# Substitutions in a nanobody against a HicA-family toxin from Sphingobacterium

The target is a HicA-family toxin of a type II toxin-antitoxin system, from Sphingobacterium; the chain used may be one domain of the protein.

Target sequence: MISFTQYNLDKIESLFNDLGYKVRYEKGNFKTGACVIQNSKVIVVNRFSNLEIKILSLIQLLKDFDLEKGQLDEKQHIFFKSLIKITV

The binder is a nanobody of 119 residues.

Starting nanobody sequence: QVQLVESGGGLVQAGGSLRLSCAASGSISSINRMGWYRQAPGKQRELVATITSGGETIYADSVKGRFTISRDNAKNTVYLQMNSLKPEDTAVYYCRHLQLVNKQIDDYWGQGTQVTVSS

Folding the sequences together gives this model.
Amino acid sequence: MISFTQYNLDKIESLFNDLGYKVRYEKGNFKTGACVIQNSKVIVVNRFSNLEIKILSLIQLLKDFDLEKGQLDEKQHIFFKSLIKITV
Amino acid sequence: QVQLVESGGGLVQAGGSLRLSCAASGSISSINRMGWYRQAPGKQRELVATITSGGETIYADSVKGRFTISRDNAKNTVYLQMNSLKPEDTAVYYCRHLQLVNKQIDDYWGQGTQVTVSS
């Protein structure tokens, strides 16, 4: 179980960067959380969401990812597996 | 929409106990996390404890061993048993309900209940 800290948010951002995605924090018109901009490999996170919402929203997006073999190194793959088990 | 009703706050002497309750009503998702946060005057709101619908718990270090969070899923109600209370536990305690609906996370807060621990 990860804690809802800035350190863990940074690790999750790094994981998305390794998957080829940019994470941007924007003042948005979406209700909560985060979304993927189609075909751009950009993830937009609501800048004003609290830390728990930011982390949980990114984890929900990550659960929809279809990882290819070798796309992540062993450490990142273990981290990915630990994240996708987390529920709201 | 979700409504939260908190109860159980009050004034207690140090070393005493209180039990907080928070009932959620309305459009409740089966995938949710409920819990308690607190805010003392002049301080930031901080996590106390949370529990998922599956029973997974997180506690702040300052309350471990003294506070116990539990829930009754049939009633959508979360409880916080607070034992061995200290003056430092004095704060407004807020119930929080997070739920997953159509891949979106909805966040609801209660109005808060005052807990005052006298020495």

Both chains are numbered sequentially as shown, so the nanobody numbers do not follow an antibody scheme. Nothing here was tested at the bench: the structures are computed, and so is every effect on binding.

The site combines the target's N-terminal residues (M1, F4), its C-terminal residues (T87, V88) and a stretch from N50 along a helix through E52, I53, L56, S57, Q60 and D64. It is thus part greasy, part polar and part acidic. In the starting model, the nanobody's R33 (CDR1) hydrogen-bonded to the backbone of T87 and packed on V88. In CDR2, E56 lay against M1 and I58 against F4. CDR3 covered the helix: R96 paired with E52, K103 with D64, and L98, L100 and I105 supplied hydrophobic contact. Each mutant below is compared with the template, meaning the best design up to that point.

1. The first mutant carried T52W in CDR2 and I105L in CDR3. Together they were predicted to be harmful, and the template stayed as it was. T52 had made only light contact with the target's T87 and V88, whereas I105 was buried against I53, L56, S57 and V88. The mutant's pose was too uncertain to show new contacts. Leucine is as greasy as isoleucine but shaped differently, which may matter in a packed spot; the bulky tryptophan may equally be to blame.

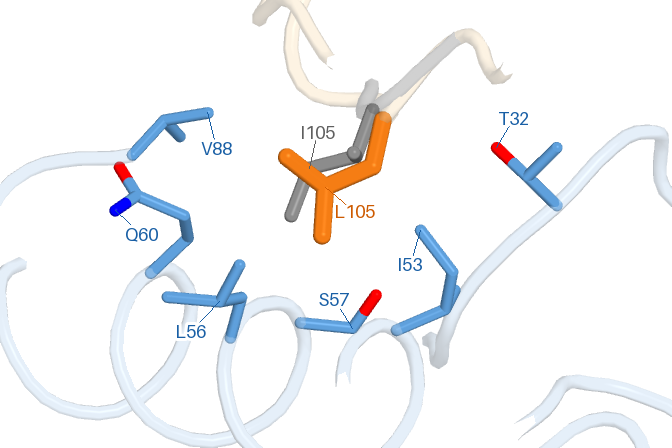
Close-up of I105L laid onto the earlier design's pose, with the old side chain gray, the new one orange and target residues T32, I53, L56, S57, Q60 and V88 blue. These views use one predicted model apiece and draw its polar contacts as dashes; the text counts only contacts that most of the models share.

2. I58R (CDR2), L100E and D107A (both CDR3) were combined next. Predicted affinity increased, and all three became part of the template. I58 had packed on the target's F4; R58 kept that contact, added M1 and hydrogen-bonded to the backbone of I2. E100 gave up L100's contact with V88 but hydrogen-bonded to Q60. A107 lost D107's hydrogen bond to N50 and most of its contact with I53. A long, polar arginine probably suits the mixed surface around I2 and F4, though the three effects cannot be separated.

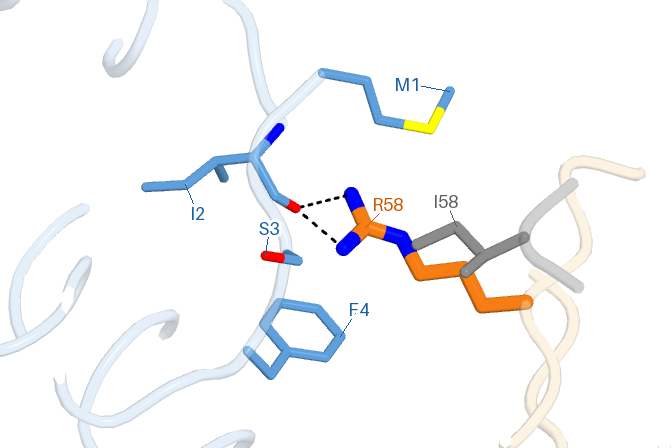
Close-up of I58R, with target residues M1, I2, S3 and F4.

3. With I31V in CDR1 and R96V in CDR3, the mutant was predicted to be helpful, and it became the new template. V31 touched the target's V88 as lightly as I31 had. R96 gave up a salt bridge with E52, and V96 only grazed I53. Elsewhere, the nanobody's R45 gained a hydrogen bond to N50, L47 packed on E52 and K103 packed on D64, while Y37 lost its hydrogen bond to N50. These gains may outweigh the lost charge pair, but the contacts explain the result only in part.

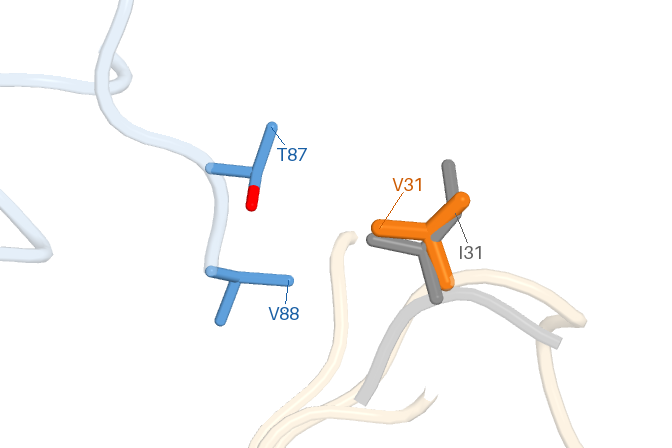
Close-up of I31V, with target residues T87 and V88.

4. The next pair, L98V and Y108E, lay in CDR3. It was predicted to be strongly harmful and was dropped. L98 had packed on the target's I53, and Y108 on K31. No reliable pose came back, so the replacements' contacts are unknown. Valine is smaller than leucine and may fill the space beside I53 less well, but the share of each substitution is unresolved.

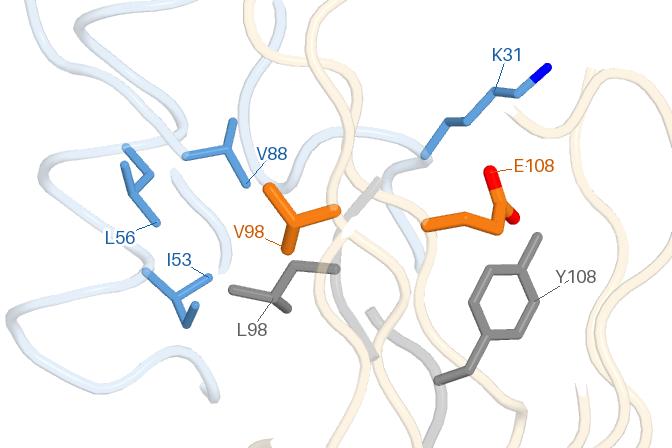
Close-up of L98V and Y108E, with target residues K31, I53, L56 and V88.

5. T52K and R58S both changed CDR2. Predicted affinity decreased sharply, and the template was kept. K52 actually gained contacts, hydrogen-bonding to the target's T87 and packing on V88, where T52 had only brushed V88. S58, however, held nothing steadily, while R58 had packed on F4 and bonded to the backbone of I2. R33 also formed a salt bridge with E52, and A107 packed on I53. Serine is probably too short to replace arginine here, a loss the new contacts apparently did not repay.

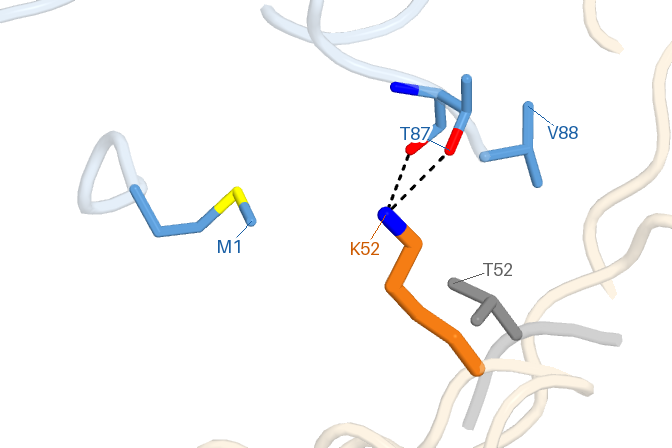
Close-up of T52K, with target residues M1, T87 and V88.

6. E56L, in CDR2, was tested alone. It was predicted to be very harmful, so E56 remained. The residue's own contact hardly changed: both E56 and L56 just touched the target's M1. The differences lay elsewhere. R33 lost its hydrogen bond to the backbone of T87, R45 its bond to N50 and R58 its bond to the backbone of I2, although R58 gained a salt bridge with E52. Losing the negative charge may have disturbed the neighboring arginines, but the direct contact does not explain the drop.

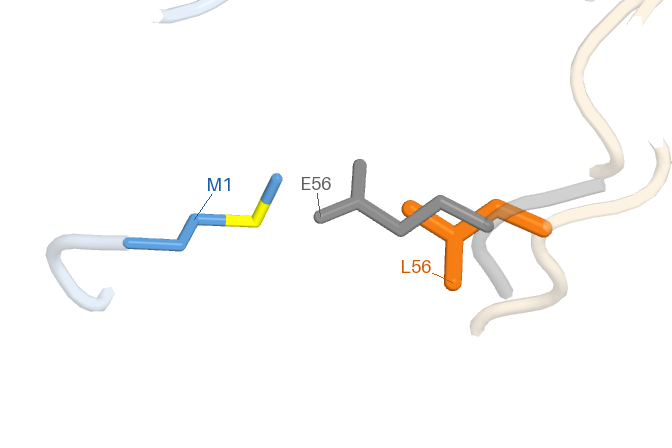
Close-up of E56L, with target residue M1.

7. This mutant joined N32H in CDR1 to L98K and D106F in CDR3. The trio was predicted to be severely harmful and was not carried forward. N32 had made slight contact with the target's V88, L98 had packed on I53, and D106 had packed on K31 and hydrogen-bonded to T32. The model gave no trustworthy arrangement for the replacements. Lysine puts a charge where L98 met a greasy residue, and phenylalanine cannot replace aspartate's polar contacts; either could contribute.

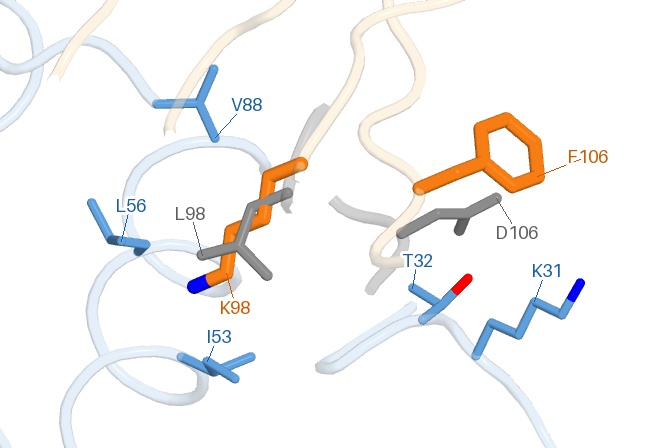
Close-up of L98K and D106F laid onto the earlier design's pose, with target residues K31, T32, I53, L56 and V88.

8. R33S, R58L and I105E altered all three CDRs at once. Predicted affinity fell steeply, and the template stood. R33 had packed on the target's L56 and V88 and bonded to the backbone of T87; R58 had packed on F4 and bonded to the backbone of I2. I105 had packed on S57, Q60 and V88, besides a backbone-to-backbone hydrogen bond with G33. The new pose could not be trusted. Glutamate's charge probably fits poorly against V88, but three established contacts were disturbed together.

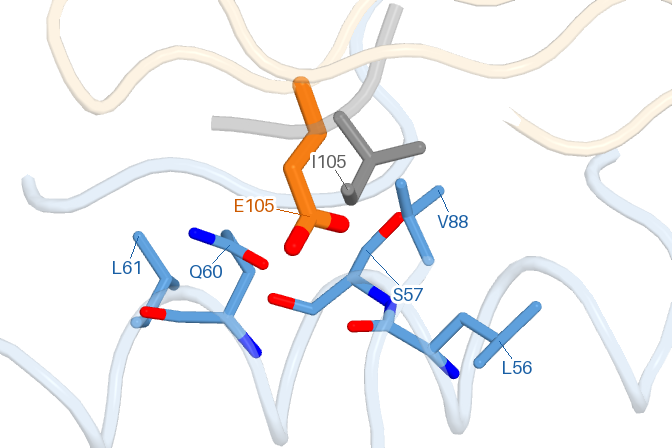
Close-up of I105E laid onto the earlier design's pose, with target residues L56, S57, Q60, L61 and V88.

9. M34R, a single substitution in CDR1, was predicted to be helpful and entered the template. Neither M34 nor R34 made steady contact with the target. The one recorded gain was next door, where R33 now also packed on the target's F4. An indirect effect through R33 is possible, but the contacts do not establish it.

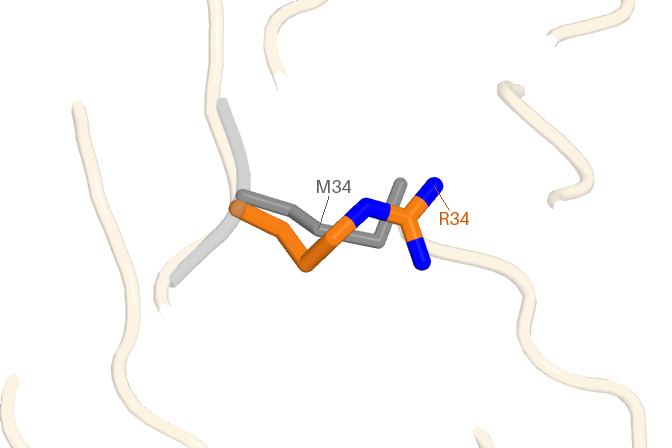
Close-up of M34R, where no target residue is close enough to be drawn.

10. K103Y and I105K were introduced together in CDR3. The pair was predicted to be highly harmful, and neither was kept. K103 had packed on the target's D64 and formed a salt bridge with it; I105 had packed on S57, Q60 and V88 and shared a backbone hydrogen bond with G33. No dependable pose was obtained. Tyrosine cannot supply lysine's positive charge opposite D64, and a charged lysine probably suits I105's place poorly. Which change cost more is unknown.

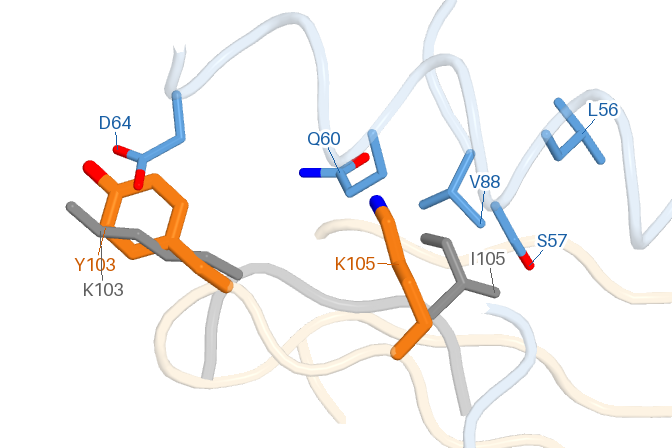
Close-up of K103Y and I105K laid onto the earlier design's pose, with target residues L56, S57, Q60, D64 and V88.

11. Two neighbors in CDR1 changed here, N32D and R33K. Predicted affinity decreased greatly, leaving the template unaltered. N32 had only skimmed the target's V88, but R33 had packed on F4, L56 and V88 and hydrogen-bonded to the backbone of T87. The mutant's contacts could not be read with confidence. Lysine keeps the positive charge, so charge alone may not be enough at position 33, although N32D could also have done the damage.

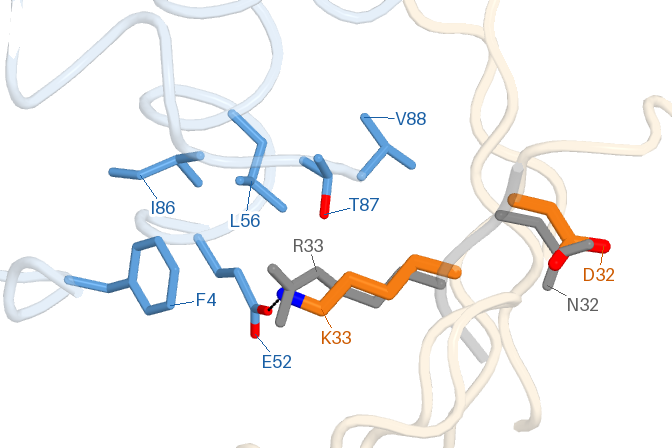
Close-up of N32D and R33K, with target residues F4, E52, L56, I86, T87 and V88.

12. R33N in CDR1 was paired with Q104V in CDR3. This mutant, too, was predicted to be strongly harmful, and the template was retained. R33 had the contacts just described, while Q104 had packed on the target's T32 and C35. Again the predicted pose was unreliable. Asparagine is much shorter than arginine and probably cannot cover the same surface; the pair leaves the effect of Q104V open.

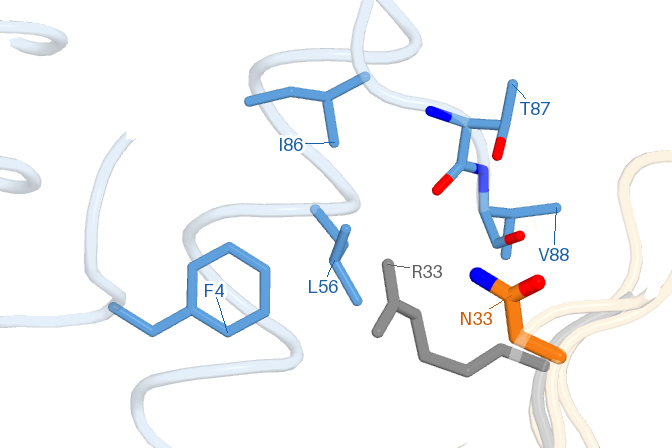
Close-up of R33N laid onto the earlier design's pose, with target residues F4, L56, I86, T87 and V88.

13. T52V and R58Y returned to CDR2. The combination was predicted to be very harmful and went no further. V52 still touched the target's V88 lightly but no longer T87. Y58 kept contact with M1, yet lost R58's packing on F4 and its hydrogen bond to the backbone of I2. R33 also left F4, and R45 lost its hydrogen bonds to N50. E100 bonded to Q60, I105 packed on L56 and A107 on I53, evidently without compensating. Tyrosine's aromatic ring seems a poor stand-in for arginine's long, charged chain.

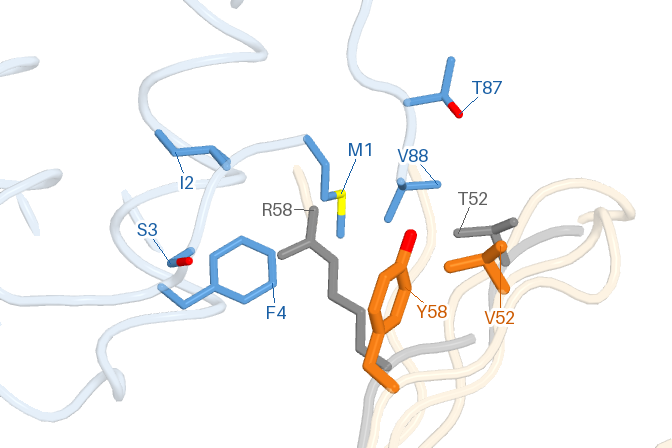
Close-up of T52V and R58Y, with target residues M1, I2, S3, F4, T87 and V88.

14. A107W was a lone change in CDR3. Predicted affinity dropped severely, and A107 was kept. Its contact with the target was a backbone-to-backbone hydrogen bond with K31. No firm pose emerged for W107. Tryptophan is far larger than alanine, so crowding is the likeliest reason.

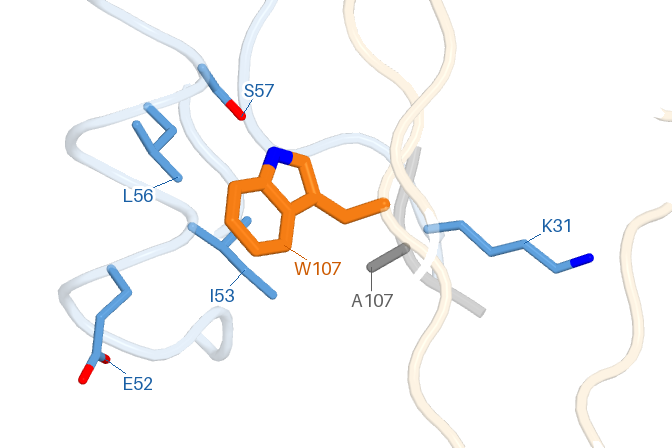
Close-up of A107W, with target residues K31, E52, I53, L56 and S57.

15. T52V and E56V were then tried together in CDR2. They were predicted to be markedly harmful, and the template held. T52 had brushed the target's T87 and V88, and E56 had lightly touched M1; the new pose was too doubtful to compare. Valine, like the leucine tried earlier at 56, removes glutamate's negative charge. That may be the cause, though T52V was present as well.

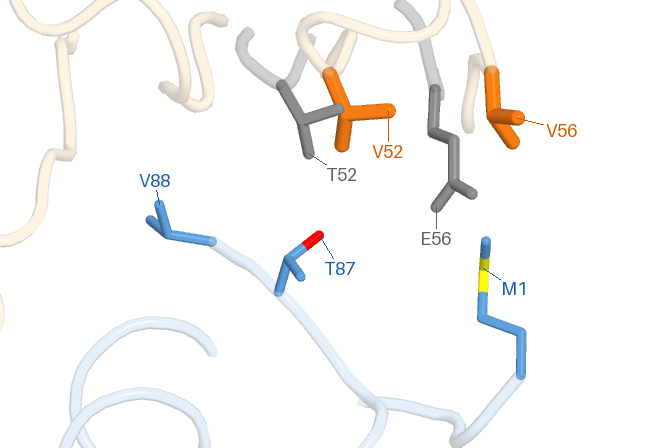
Close-up of T52V and E56V, with target residues M1, T87 and V88.

16. D106F was now examined by itself in CDR3. It was predicted to be severely harmful and was rejected. D106 had packed on the target's K31 and hydrogen-bonded to T32, whereas F106 found no lasting contact. The nanobody shifted on the target, and Q104 lost C35 while A107 and Y108 lost K31. A greasy ring probably cannot replace a small acidic group beside a lysine and a threonine. This substitution is sufficient by itself to account for a large predicted loss.

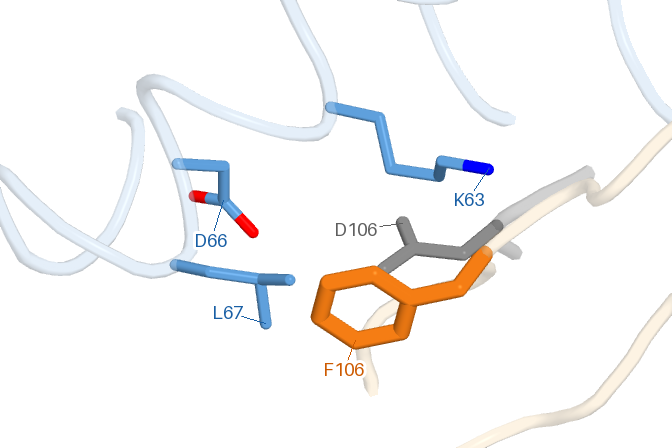
Close-up of D106F, with the old binder laid onto the new pose and target residues K63, D66 and L67.

17. Q104T, also in CDR3, was made alone. It was predicted to be harmless, with affinity essentially unchanged, and the template kept Q104. Q104 had packed on the target's T32 and C35. T104 instead packed on A34 and L61 and hydrogen-bonded to the backbones of A34 and S57, while I105 gained contact with L56. The new contacts probably balanced the lost ones.

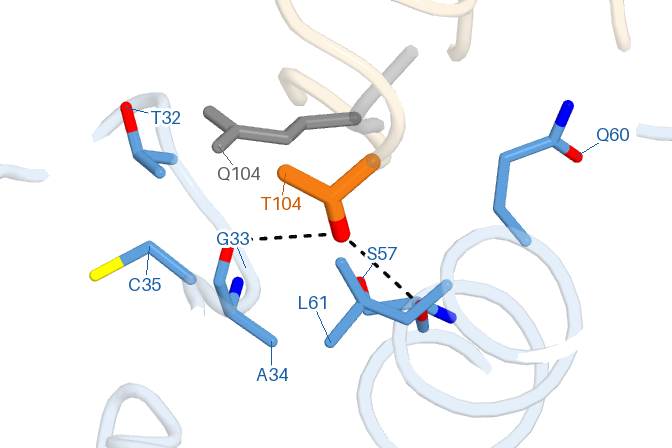
Close-up of Q104T, with target residues T32, G33, A34, C35, S57, Q60 and L61.

The best design was therefore the template from the ninth mutant, carrying I31V, M34R, I58R, R96V, L100E and D107A. Its predicted affinity was far better than that of the starting nanobody, with moderate confidence in the modelled interface.

Final nanobody sequence: QVQLVESGGGLVQAGGSLRLSCAASGSISSVNRRGWYRQAPGKQRELVATITSGGETRYADSVKGRFTISRDNAKNTVYLQMNSLKPEDTAVYYCVHLQEVNKQIDAYWGQGTQVTVSS

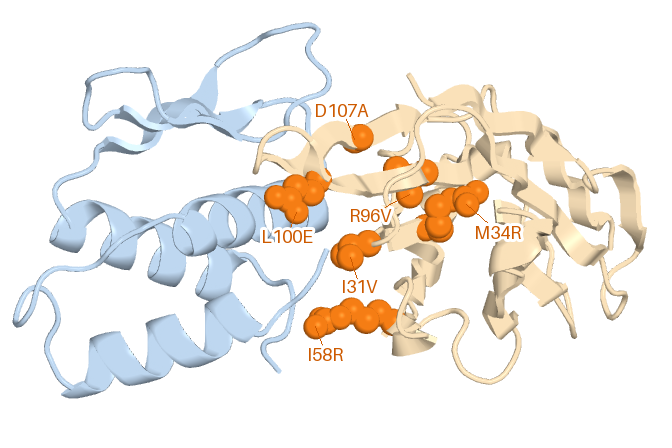
The whole final complex, with the target pale blue, the binder pale orange and the side chains that differ from the start shown as orange spheres.

What does this target want from a binder? The predictions favor arginine at 33, reaching F4, L56, V88 and the backbone of T87, and arginine at 58, over M1, F4 and the backbone of I2. Every replacement tried at either position scored poorly in the model, but always alongside another change. Glutamate at 56 deserves keeping: leucine was harmful by itself, even though the direct contact is slight.

In CDR3, the favored pattern is a hydrophobic residue at 98 against I53, isoleucine at 105 against S57, Q60 and V88, and a positive charge at 103 facing D64. These preferences also rest on combined changes. The evidence is cleaner for aspartate at 106, near K31 and T32, and for a small residue at 107, since D106F and A107W each failed alone in the predictions. Position 104 is more tolerant, accepting glutamine or threonine. Glutamate at 100 suits the polar Q60, though it arrived with two other changes.

The predictions advise against charge at 105, bulk at 107 and a greasy ring at 106. They also caution against judging a substitution by its own contacts alone: M34R helped without touching the target, and T52K gained contacts in a mutant that fared much worse.